# Design review: a nanobody against a bacterial four helix bundle protein

The target, a four helix bundle protein from bacteria: MQDFRNLQVWQLSHELTLEIYRQTKTFPVDERYGLTSQLRRAAVSIESNLAEGCGRGSDPDFARFVQVALGSAAEVDCQLLIARDLEFLPGNIYDQLQSELQRAKKMLNSLLRTLRNKGQ

The starting nanobody, numbered sequentially along its chain: QVQLQESGGGLVQAGGSLRLSCAASGHTSSIGRTGWFRQAPGKEREFVGAISKSTGLTSYADSVKDRFTISRDNAKNTVYLEMNNLKPEDTAVYYCAASTSYLLGTTEEESFDYWGQGTQVTVSS

The two are predicted to dock like this:
Amino acid sequence: MQDFRNLQVWQLSHELTLEIYRQTKTFPVDERYGLTSQLRRAAVSIESNLAEGCGRGSDPDFARFVQVALGSAAEVDCQLLIARDLEFLPGNIYDQLQSELQRAKKMLNSLLRTLRNKGQ
Amino acid sequence: QVQLQESGGGLVQAGGSLRLSCAASGHTSSIGRTGWFRQAPGKEREFVGAISKSTGLTSYADSVKDRFTISRDNAKNTVYLEMNNLKPEDTAVYYCAASTSYLLGTTEEESFDYWGQGTQVTVSS
């Protein structure tokens, strides 16, 4: 078991969350309890599930939290697309966020595979 | 609002080592990441590497990977570039740069908001 702060996928997810908060500050105020809230919540869920999984006592428990984090990453993926198509995000900013999200997803999948293999 | 000051440049023989420092002052809380660029004579400025202020995650250009290390001391608002096994092609002016963005994957010089004045590194053969 390791401190989540040392887990690279957590570090990347944390940076992604902070950037999502920074970018959503300029979303329309009408979205404060709509897309802004939903996107921020989904982003926080990625890293929060990683942190909780690190606190669990077994690899199978950790793997379950990694799976939840992957689901939250899919929500962020969808919600970023909505934000771009509604022109709340400039296209170049969407591309940057999307690229980092895909890196996070790849790392989450790799972690999940590692945790399941170690349980053998 | 953010000022960057490099130090530690100089002349070094090939195979040697050098450590650069970048001290930040002003509104340093707005910095999401700090990076290093370099510009050799007659060439365009190129990305060397960057470090996240919040997590310490690093990213490097392929040309310096395994030879250069970026570290940070957030209490001193200082970022370091440790350069090992230096080669004559590493000769350049090295620039510290900072961005309000948290994303390390964005390496274009236009994505960095604040720049130092540069420090010369010369590697003799």

All structures and outcomes here were computed rather than measured.

## Position 104 in CDR3

Put simply, the first trial, L104P, was predicted to make the binder stick to the target more tightly. The leucine had only grazed target E15 and E100, whereas the proline rested against target L12 and E100, and binder L57 gained contact with target Q11. Proline restricts the backbone, so it may have steadied CDR3 in a shape that suited this surface. The L104P variant became the parent sequence, the basis for subsequent swaps.

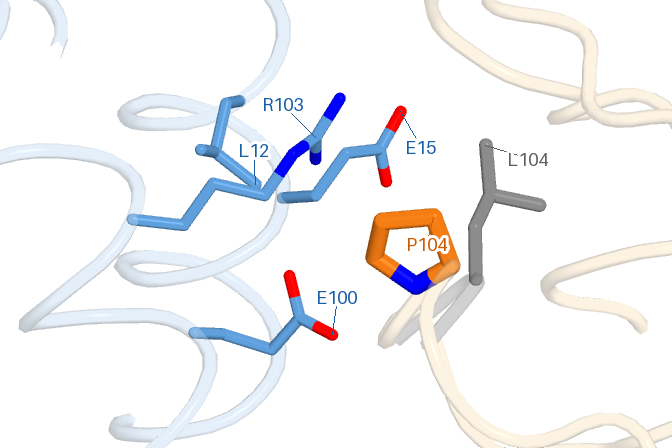
L104P beside target L12, E15, E100 and R103, with the old side chain in gray, the new one in orange and target residues in blue. Only one of the repeated predictions is pictured each time, with dashes for its possible hydrogen bonds; the description keeps to bonds found in a majority of the models.

## CDR2 and CDR3 around target E15

With T55Y engineered into the binder, the target was predicted to find it a far looser partner. In CDR2, T55 had sat against target Q11 and H14 and hydrogen-bonded to target E15. The tyrosine lay against target R5, W10 and Q11, giving up H14 and the bond. Its ring was probably too long to place a hydroxyl where threonine had held one, and T55 stayed.

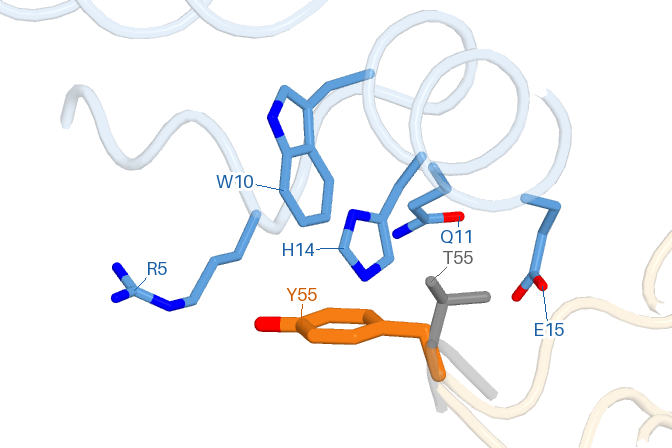
T55Y with target R5, W10, Q11, H14 and E15.

Next to the parent sequence, the Y102W variant was predicted to bind the target far worse. In CDR3, Y102 had nestled among target E15, L18, E19 and R22, with a backbone hydrogen bond to E19. With tryptophan, the binder could not be placed reliably. The larger ring may not have fitted, but there were no dependable new contacts to confirm this.

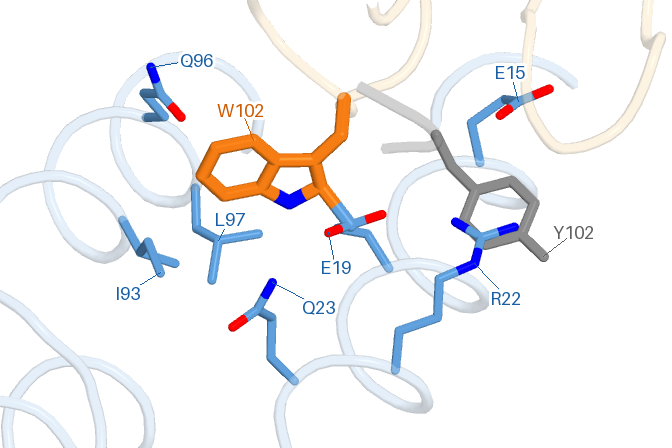
Y102W with target E15, E19, R22, Q23, I93, Q96 and L97.

In our computational screen, Y102K was predicted to weaken binding sharply. Lysine might seem a natural partner for the acidic target residues E15 and E19, yet no trustworthy binding arrangement emerged. A flexible, charged chain was presumably a poor substitute for a flat ring against target L18 and R22.

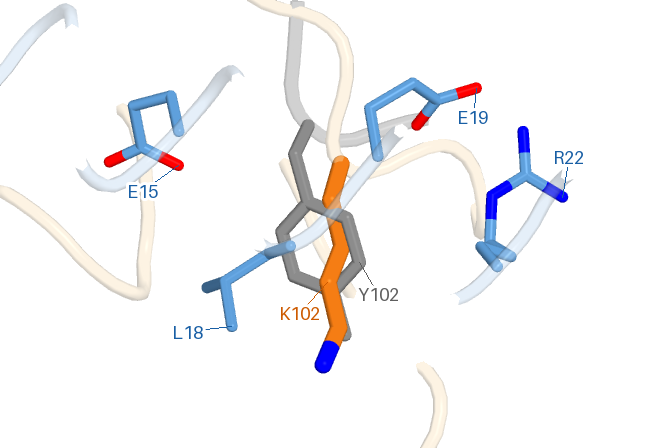
Y102K overlaid on the parent sequence's pose, with target E15, L18, E19 and R22.

Modeling suggested that, upon S52N, the binder lost much of its affinity for the target. This CDR2 serine had hydrogen-bonded to target E15, and the asparagine variant had no clear placement. Asparagine can also donate hydrogen bonds, so the serine's short reach and small size may have mattered more than polarity alone.

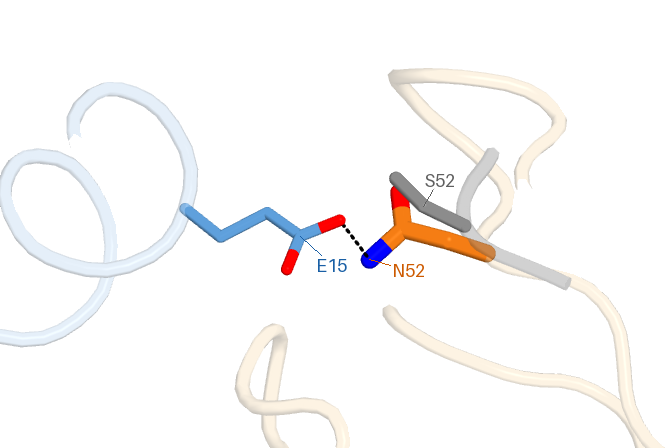
S52N with target E15.

In short, Y102E was predicted to make the binder hold the target far less tightly. The tyrosine's contacts gave way to an uncertain pose. Glutamate could in principle pair with target R22, but it would also bring negative charge close to target E15 and E19. Since lysine had fared badly too, loss of the tyrosine's fit was a likelier common cause than charge.

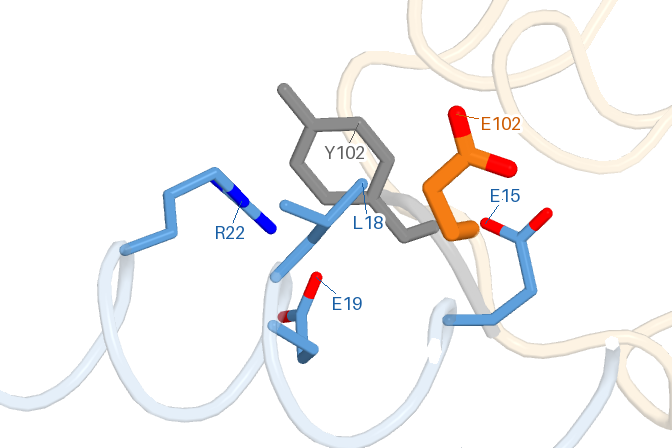
Y102E superimposed on the parent sequence's pose, with target E15, L18, E19 and R22.

## CDR3 across the helices bearing target E19 and Q96

Once T106F was built into the binder, the target was expected to find it a tighter partner. The threonine had leaned on target Q96, and the phenylalanine kept that contact while extending to target E100. Glutamine and glutamate have nonpolar carbons beneath their polar tips, and a broad ring plausibly covered these better. T106F joined L104P in the parent sequence.

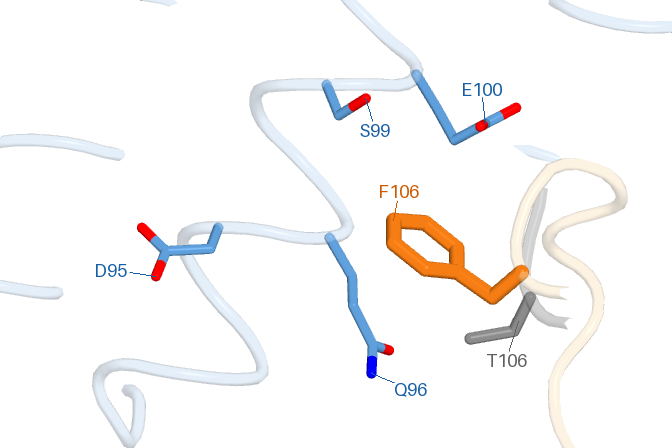
T106F with target D95, Q96, S99 and E100.

Compared with this updated parent sequence, a repeat of Y102W bound the target far worse in the model. Once more, the tyrosine's contacts with target E15, L18, E19 and R22 were replaced by no credible arrangement. Having F106 nearby had apparently done nothing to accommodate tryptophan.

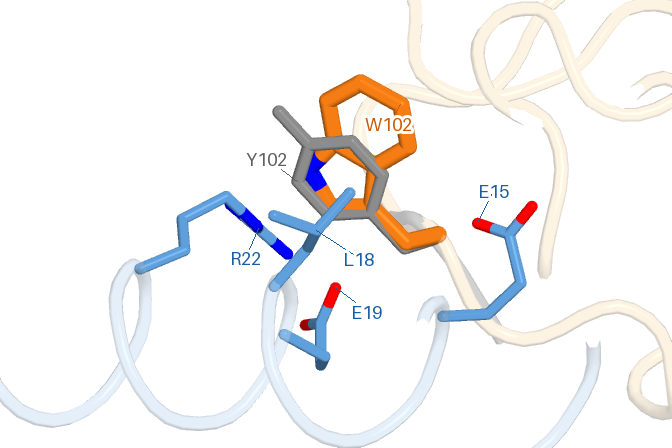
Y102W with target E15, L18, E19 and R22.

The screen predicted that P104T would greatly weaken binding. The proline, by now resting only on target L12, gave way to a threonine that touched target E15 and hydrogen-bonded to it through backbone and side chain. Binder S101 also gained a hydrogen bond to target E19, but binder S52 and T55 lost theirs to target E15. The threonine seemed to have competed with CDR2 for the same glutamate, a reminder that new hydrogen bonds can come at the expense of existing ones.

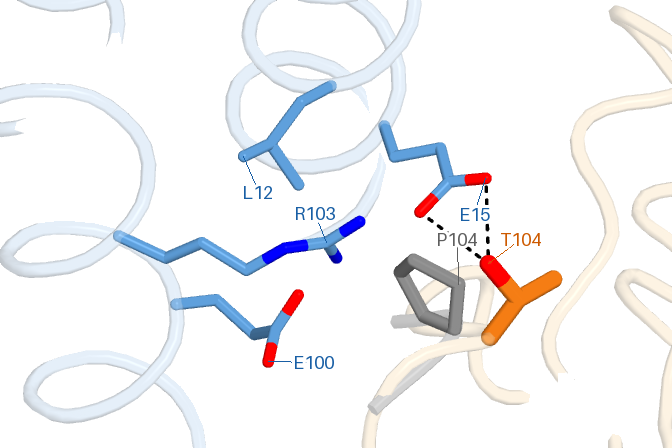
P104T with target L12, E15, E100 and R103.

Modeling indicated that L103I cost the binder a great deal of affinity. The leucine had bridged target L16 and E19 on one helix and target Q96, L97 and E100 on another. Isoleucine kept target L16, E19 and E100 and picked up E15, but no longer reached Q96 or L97. The two side chains are isomers, so branching nearer the backbone probably spoiled the fit between the helices.

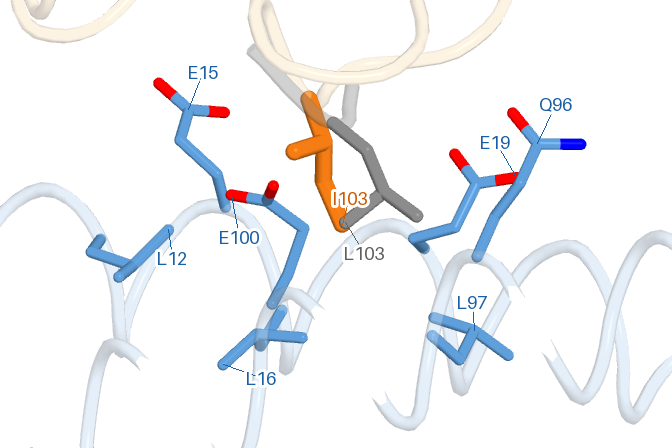
L103I with target L12, E15, L16, E19, Q96, L97 and E100.

Put simply, F106L made the modelled binder stick much less tightly. The phenylalanine had covered target Q96 and E100, whereas the leucine variant could not be positioned with any certainty. With both threonine and leucine inferior here, the site appeared to favor a large, flat ring over hydrophobicity alone.

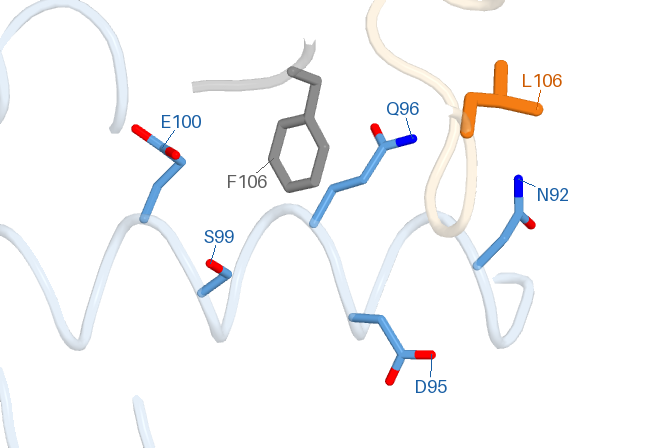
F106L laid over the parent sequence's pose, with target N92, D95, Q96, S99 and E100.

With P104R introduced, the target was predicted to find the binder a much looser partner. Proline's contact with target L12 was exchanged for an unresolved binding mode, although arginine might have been expected to suit the nearby glutamates. Leucine, threonine and arginine had all fallen short of proline, consistent with a need for a compact, constraining residue in this part of the loop.

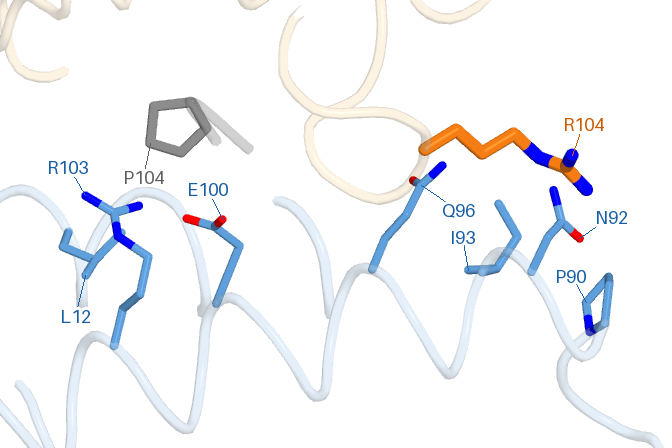
P104R overlaid on the parent sequence's pose, with target residues including L12, Q96, E100 and R103.

## CDR3 beside target R22

Set against the parent sequence, the Y102R variant was computed to bind far worse. Arginine preserved the contacts with target E15 and L18 and the backbone hydrogen bond to E19, but lost the tyrosine's close fit against E19 and R22. Repulsion from target R22 may have contributed, although the other swaps here pointed more generally to shape.

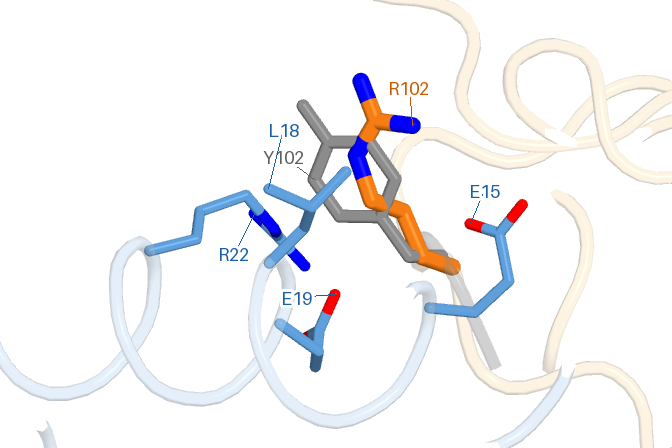
Y102R with target E15, L18, E19 and R22.

In our computational screen, Y102F was predicted to weaken binding severely. Removing just the hydroxyl from the ring that had lain among target E15, L18, E19 and R22 left the binder's placement in doubt. The contacts did not explain this, since the hydrogen bond seen for Y102 involved the backbone. Tyrosine remained in the parent sequence.

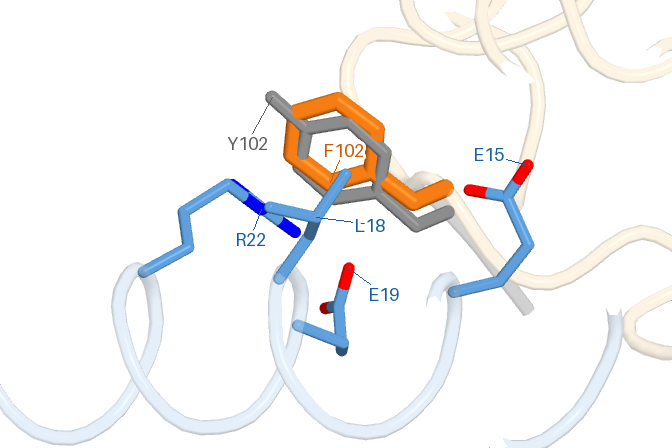
Y102F with target E15, L18, E19 and R22.

Modeling suggested that, upon T100E, the binder gained affinity for the target. Binder T100 had made a backbone hydrogen bond to target R22, while the new glutamate only brushed that arginine, so direct contacts did not account for the gain. Longer-range attraction between the opposite charges was one possibility. T100E was carried into the parent sequence.

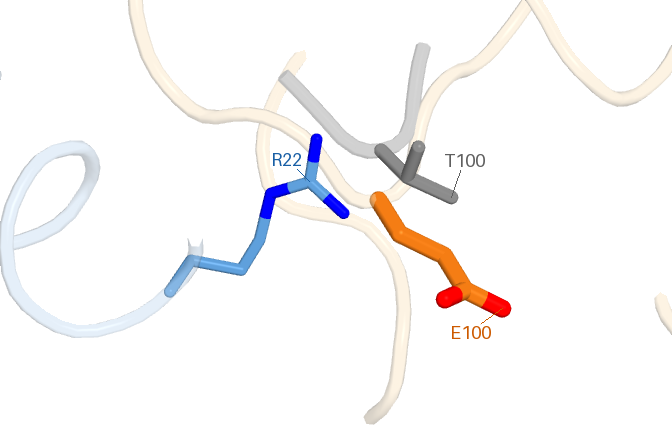
T100E with target R22.

## CDR3 at the rim near target Q96

In plain terms, T107Q was predicted to leave the binder sticking to the target about as before. Threonine and glutamine alike made only glancing contact with target Q96, which suggested that this position contributed little to the interface. The swap was not kept.

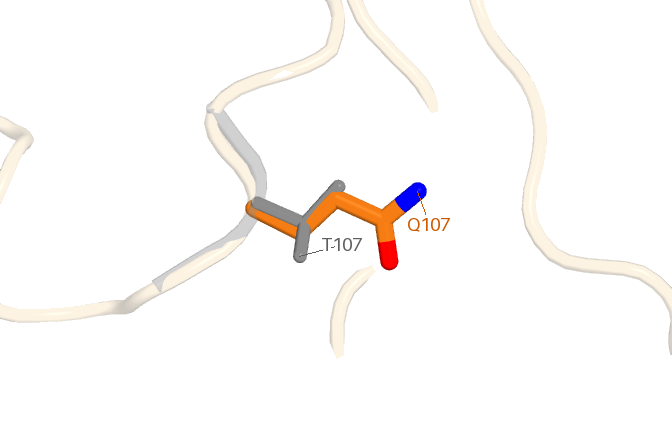
T107Q, with no target residue near enough to be drawn.

## The whole interface

The best design combined T100E+L104P+T106F. It was predicted to bind far better than the starting nanobody, and its interface was modelled with confidence.

Its sequence: QVQLQESGGGLVQAGGSLRLSCAASGHTSSIGRTGWFRQAPGKEREFVGAISKSTGLTSYADSVKDRFTISRDNAKNTVYLEMNNLKPEDTAVYYCAASESYLPGFTEEESFDYWGQGTQVTVSS

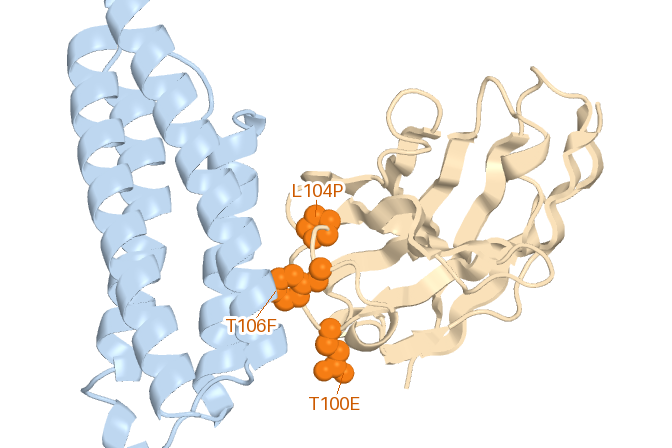
The whole final complex, with the target in pale blue, the binder in pale orange and the side chains that differ from the start as orange spheres.

In CDR2, the predictions favored small hydroxyl-bearing residues, S52 and T55, hydrogen-bonded to target E15. Binder L57 lay against target Q11 and L12 but was never varied. In CDR3, they favored tyrosine at 102 against target L18, E19 and R22, leucine at 103 between the helices, and proline at 104, perhaps for loop shape. At 106 they preferred phenylalanine, which in the final model spanned target E19, Q96, L97 and E100, while binder L103 met target E15, L16, E19 and E100. Glutamate was favored at binder position 100 despite little direct contact, and position 107 tolerated glutamine.

The predictions argued against enlarging binder S52 or T55, drawing target E15 away from CDR2, or putting charged residues at binder positions 102 and 104. They also warned against treating similar side chains as interchangeable, since Y102F, L103I and F106L each carried a large predicted penalty. Despite its many charged residues, this surface appeared to reward a precise fit above all.